A nanobody against a cyclic nucleotide-binding domain-containing protein from Priestia

The surface this nanobody covers is mostly helical, with loops at its edges, and mixes leucines and aromatic rings with acidic and basic side chains. The target is a cyclic nucleotide-binding domain-containing protein from Priestia, and the sequence used may be just one domain of it. All structures here are predictions, and every binding outcome is computed from them rather than measured.

Target sequence: MTNFAANVFFYEKRKGHLAKLTAICDSIEGFPLDYTAESLLDIELLYREIEKKEKWSIFQTSKEEFEEMMFVYFGEVVIESLTGAEWVIAEHPLLQGEQVMGIEYNAYAIYATAGFEDLNDQPLHHLFYEYERFTRRKAI

Starting nanobody: QVQLQESGGGLVQAGGSLRLSCAASGSTVSGNDVTWYRQAPGKQREWVATMSDEGSGSYASSVEGRFTLSRDNAKNTVYLQMNSLKPEDTAVYYCNLYVDYRKYWGQGTQVTVSS

Numbering runs sequentially along each chain and follows no antibody scheme. At the start, the binder's CDR3 lies along the target helix bearing Leu45, Leu46 and Glu49. Its framework Trp47 rests against target Leu41, His125, Phe128 and Tyr129, while CDR2 hydrogen-bonds to His125. Each mutant changes only the binder, and is built on and compared with the best design so far.

Ser58Asn, in CDR2, is predicted to be neutral. The serine hydrogen-bonds to target His125, whereas asparagine only grazes Leu124, His125 and Tyr129. That bond seems to contribute little, and the starting design stays in place.

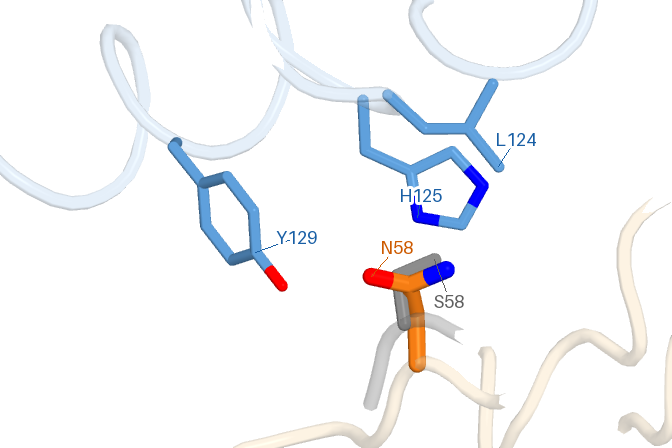
Ser58Asn beside target Leu124, His125 and Tyr129, with the old side chain gray, the new one orange and target residues blue. Only one of the repeated predictions is pictured each time, with dashes for its possible hydrogen bonds; only those that persist from model to model count as bonds in the text.

Ser56Thr and Ser58Phe in CDR2, with Tyr98Arg in CDR3, are predicted to impair binding. The mutant has no reliable pose, so its contacts cannot be read. Ser56 has no lasting contact to lose, but Tyr98 packs against target Leu45 and Glu49 and hydrogen-bonds to the latter. A charge may sit badly beside that leucine, although the three changes cannot be separated.

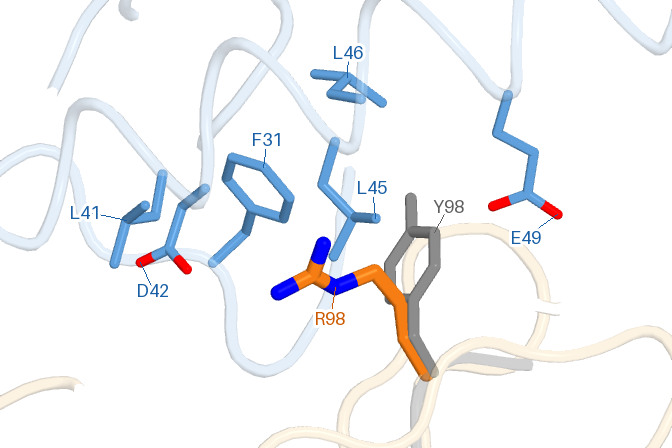
Tyr98Arg, laid onto the earlier design's pose, with target Phe31, Leu45, Leu46 and Glu49.

Tyr101Arg, in CDR3, is predicted to be deleterious. The tyrosine lies against target Leu46, Glu49, Ile50 and Phe59, and with arginine the complex cannot be modelled with confidence. Despite the glutamate, this patch is largely hydrophobic and probably a poor home for a positive charge.

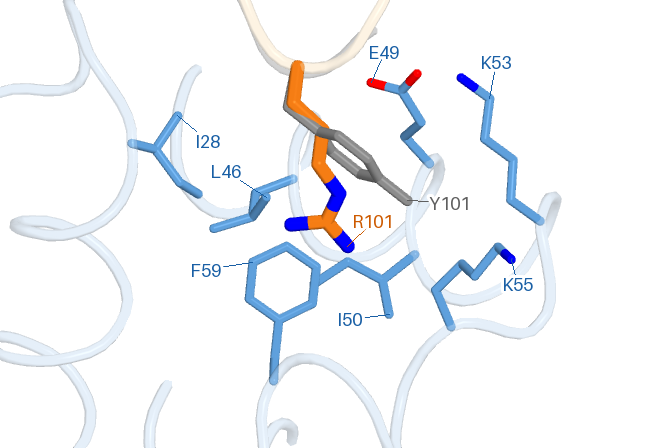
Tyr101Arg, laid onto the earlier design's pose, among target Leu46, Glu49, Ile50 and Phe59.

Asp33Tyr in CDR1, together with Tyr101Leu, is predicted to strengthen binding greatly. Where the aspartate meets only target Leu45, the tyrosine also reaches Glu49 and Leu124. Leu101 covers less than its predecessor, keeping target Glu49 and Phe59. The binder's Gly31 gains a backbone hydrogen bond to target Lys52, while its Ser58 and Tyr98 lose their hydrogen bonds. A ring spanning two target leucines is an attractive explanation, but this mutant alone cannot assign the credit. It becomes the best design so far.

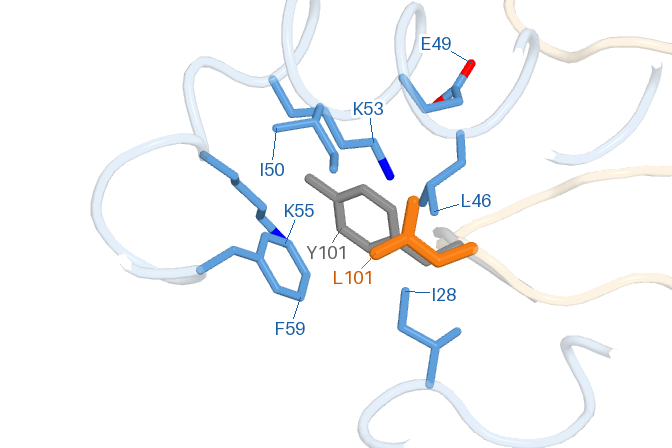
Tyr101Leu with target Leu46, Glu49, Ile50 and Phe59.

Combining Tyr33Leu, Ser58Tyr and the CDR3 change Lys103Arg is predicted to weaken binding. Leu33 retains only target Leu45, Tyr58 picks up Leu124, and Arg103 preserves the salt bridge to Asp42. The bond from binder Gly31 disappears, as does a salt bridge from binder Arg45 to target Glu38. The shorter reach at position 33 may be part of the cost.

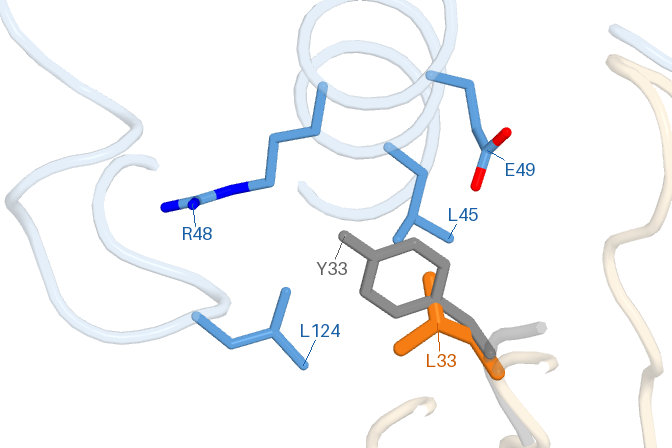
Tyr33Leu near target Leu45, Arg48, Glu49 and Leu124.

Asp53Tyr in CDR2, with Tyr98Val and Arg102Trp in CDR3, is predicted to be strongly deleterious. The binder gives up salt bridges from Asp53 to target Lys52 and from Arg102 to target Glu29, and the new rings pack against those partners instead. Val98 no longer reaches target Leu45. New hydrogen bonds to target Glu49, Glu38 and Gly30 apparently cannot make up for the lost charge pairs and packing.

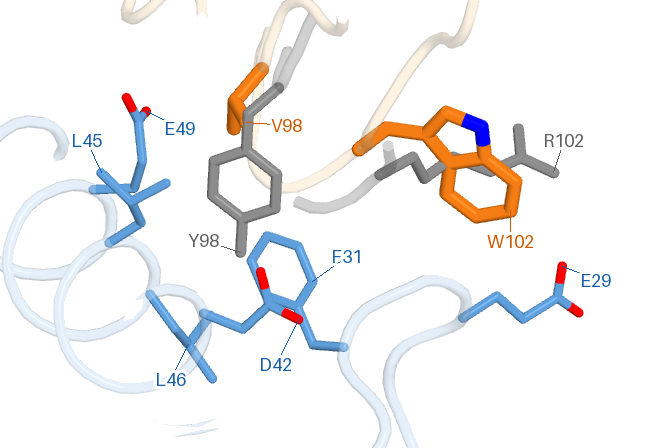
Tyr98Val and Arg102Trp with target Glu29, Phe31, Leu45 and Glu49.

For Tyr33Asp, Leu101Phe and Arg102Val together, the predicted effect is neutral. Asp33 falls back to target Leu45 alone, and Val102 abandons Glu29. Phe101, however, spreads over target Leu46, Glu49, Ile50, Lys53 and Phe59, and binder Asp100 gains a backbone hydrogen bond to Glu49. Gains and losses plausibly cancel, and the mutant is not carried forward.

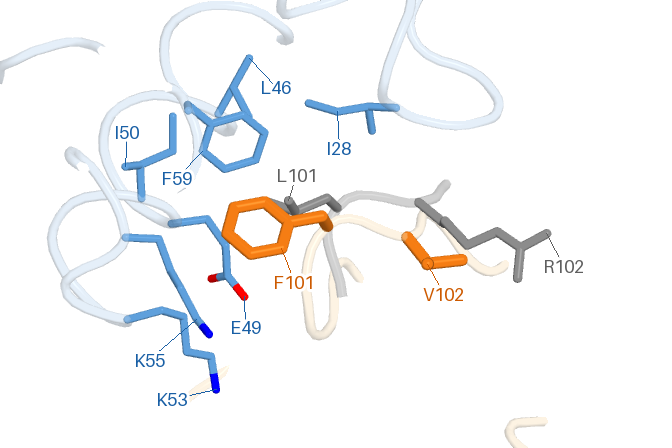
Leu101Phe and Arg102Val with target Leu46, Ile50, Lys53 and Phe59.

Thr50Arg, in CDR2, is predicted to impair binding severely. The threonine fits against target Leu124 and His125 and hydrogen-bonds to the histidine. The arginine mutant finds no convincing pose, suggesting that a long, charged side chain cannot be accommodated where this small one sits.

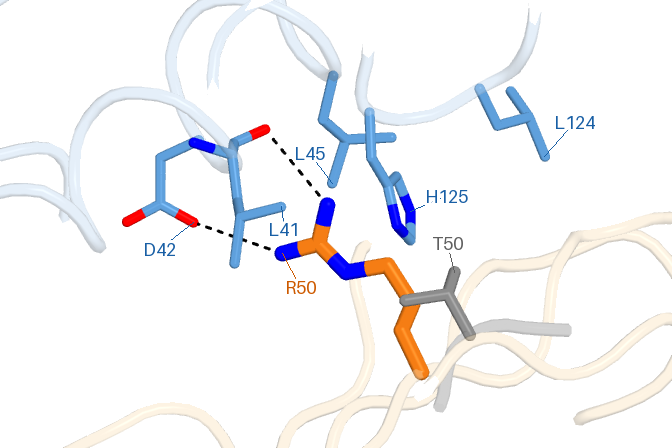
Thr50Arg near target Leu41, Leu45, Leu124 and His125.

Ser52Tyr in CDR2, with Leu101His and Arg102Asn, is predicted to weaken binding sharply. Again the placement is too uncertain to interpret. The changes add bulk where serine just brushes target Leu124, put a polar ring by Phe59, and remove the charge that pairs with Glu29. Any of these could be responsible.

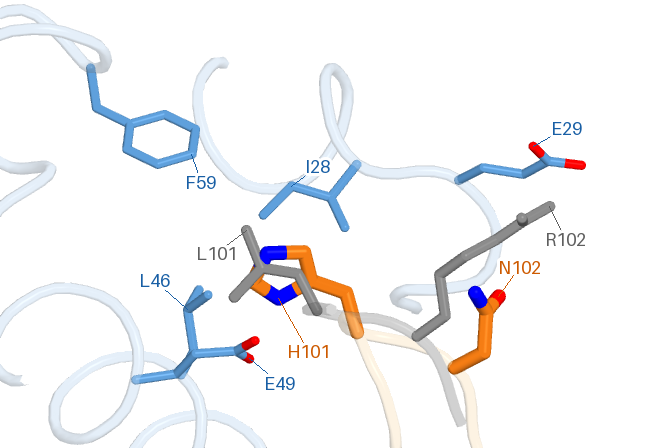
Leu101His and Arg102Asn with target Glu29, Leu46, Glu49 and Phe59.

Tyr98Val, Leu101Ile and Arg102Tyr are jointly predicted to be deleterious. Val98 loses target Leu45, Ile101 trades Glu49 for Leu46, and Tyr102 makes no persistent contact in place of the Glu29 salt bridge. Binder Asp100 switches from target Lys53 to Lys55, and binder Lys103 gains contact with Gly30. As before, shrinking position 98 while neutralizing position 102 looks costly, with their shares unresolved.

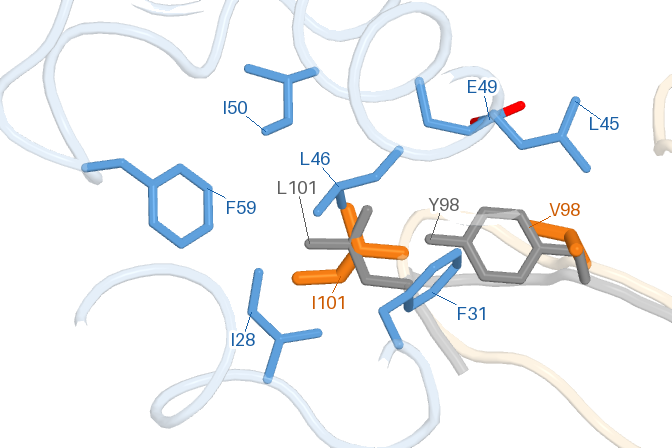
Leu101Ile and Tyr98Val with target Leu45, Leu46, Glu49 and Phe59.

Tyr98Phe is predicted to improve binding. Without the hydroxyl, the ring keeps target Leu45 and Glu49 and adds Phe31 and Leu46. Binder Lys103 also settles against target Gly30 and Phe31, hydrogen-bonding to the glycine backbone. The tyrosine had already lost its bond to Glu49, so a purely nonpolar ring probably nestles more easily among these residues. This is now the best design so far.

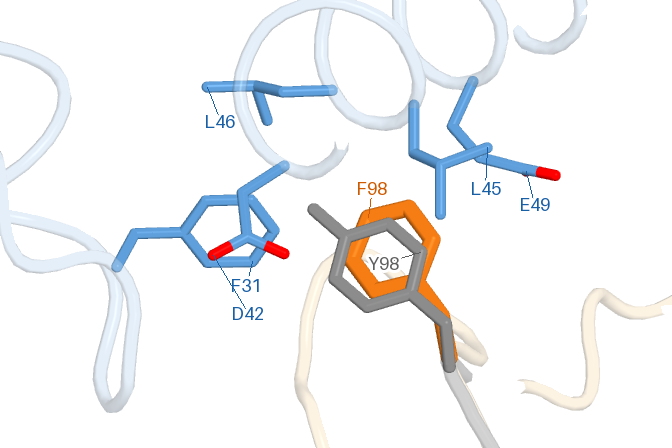
Tyr98Phe among target Phe31, Leu45, Leu46 and Glu49.

Tyr33Asp, on its own, is predicted to weaken binding. The aspartate keeps target Leu45 but loses Leu124. Both it and binder Asp53 form salt bridges to target Arg48, and binder Asp100 gains a backbone hydrogen bond to Glu49, yet these do not compensate. This single change supports the idea that a ring across the two leucines is worth more than an extra charge pair.

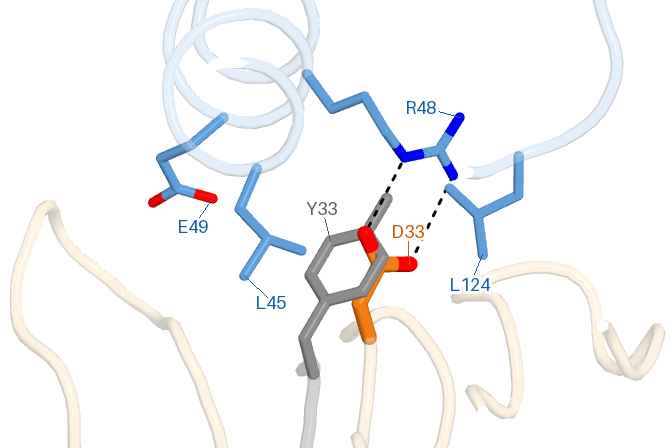
Tyr33Asp beside target Leu45, Arg48, Glu49 and Leu124.

Ser58Tyr and Tyr59Ile in CDR2, with Leu101Phe, are predicted to be beneficial. Phe101 extends the leucine's contacts to target Leu46, Ile50, Lys53 and Lys55, and Tyr58 rests on Leu124. Ile59 lacks the old backbone hydrogen bond to target Tyr129, but binder Ser61 gains a hydrogen bond to Glu132. Binder Phe98 loses target Leu46, and Lys103 no longer packs on Gly30. Broader aromatic packing is a likely reason for the gain, though no one change is isolated. All three are carried forward.

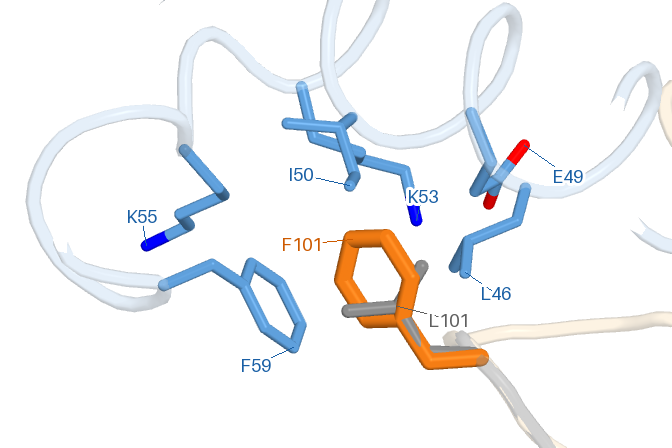
Leu101Phe with target Leu46, Glu49, Ile50, Lys53, Lys55 and Phe59.

Ser52Leu, Asp100His and Phe101Met are predicted to impair binding heavily, and yield no dependable pose. Binder Asp100 sits near the like-charged target Glu49, but it also pairs with Lys53, which histidine would do poorly. The loss of the ring at 101 and the added bulk at 52 are equally possible causes.

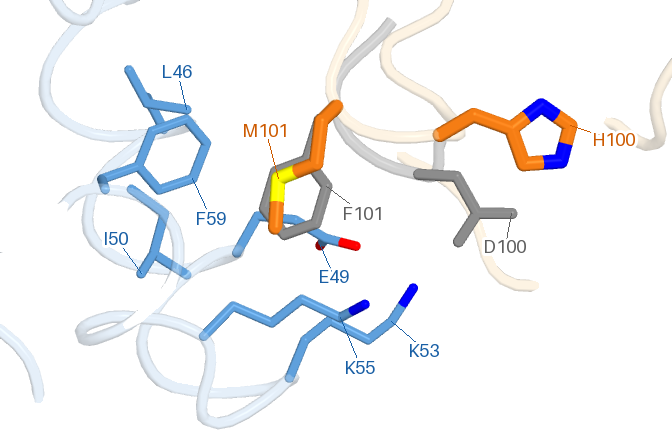
Phe101Met and Asp100His with target Glu49, Ile50, Lys53 and Phe59.

Ser52Lys, Phe98Tyr and Phe101Leu are predicted to be highly deleterious. With no trustworthy pose, contacts offer no explanation. Tyr98 and Leu101 coexisted in an earlier, well-placed design, which casts suspicion on the binder's new lysine, although CDR2 has changed since then.

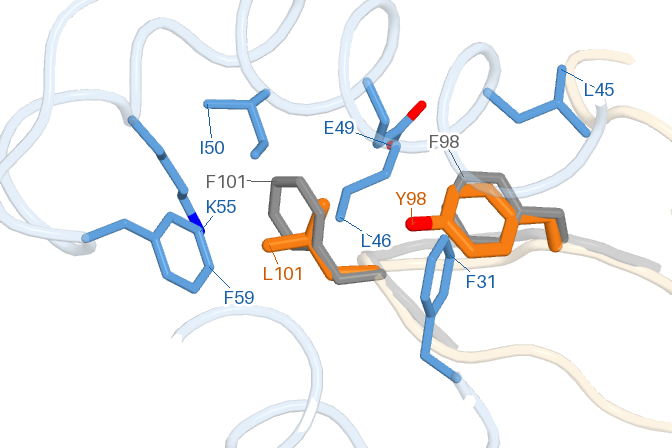
Phe101Leu and Phe98Tyr with target Phe31, Leu45, Leu46 and Phe59.

Tyr33Asp with Phe101Tyr is predicted to weaken binding. Asp33 again loses target Leu124, and Tyr101 keeps Glu49, Ile50 and Phe59 but lets go of Leu46, Lys53 and Lys55. Binder Lys103 loses its hold on target Gly30 and Phe31, while the framework gains contacts with Glu38. Since Tyr33Asp was unfavorable by itself, the added hydroxyl at 101 cannot be judged separately.

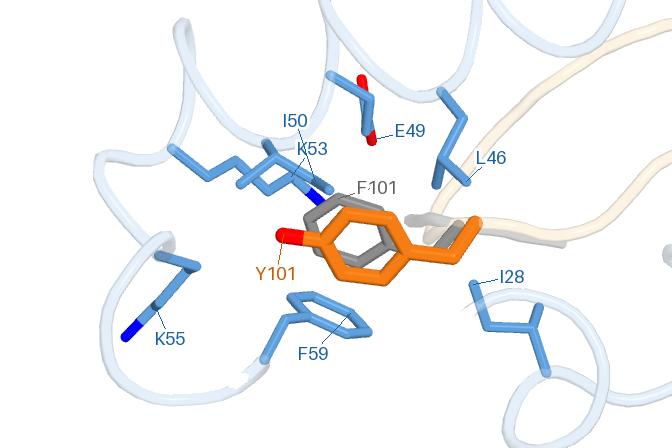
Phe101Tyr with target Leu46, Glu49, Ile50, Lys53 and Phe59.

The best design overall carries Asp33Tyr, Ser58Tyr, Tyr59Ile, Tyr98Phe and Tyr101Phe. Its interface is modelled with confidence, and it is predicted to bind far better than the starting nanobody.

Final nanobody: QVQLQESGGGLVQAGGSLRLSCAASGSTVSGNYVTWYRQAPGKQREWVATMSDEGSGYIASSVEGRFTLSRDNAKNTVYLQMNSLKPEDTAVYYCNLFVDFRKYWGQGTQVTVSS

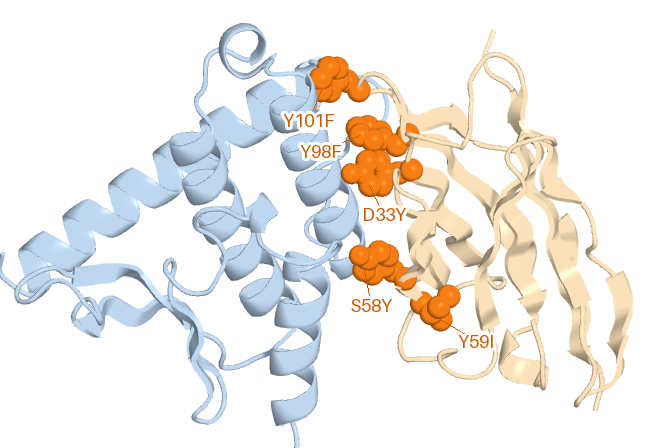
The whole final complex, with the target pale blue, the binder pale orange and side chains that differ from the start shown as orange spheres.

The predictions favor a binder that lays aromatic rings over this target's hydrophobic patches. The clearest cases are Tyr33, spanning target Leu45 and Leu124, and Phe98, against Phe31 and Leu45. Phe101, over target Leu46, Ile50 and Phe59, and Tyr58, on Leu124, fit the pattern but were only tested alongside other changes. The binder's Trp47, never varied, and its small Thr50 hold the region around target His125. Around these, the favored design keeps complementary charges: binder Asp53 with target Lys52, Asp100 with Lys53, Arg102 with Glu29, and Lys103 with Asp42.

The predictions argue against arginine at binder positions 50 and 101, and against aspartate at 33. They also caution against valine or arginine at 98 and larger side chains at 52, although those appeared only in combinations.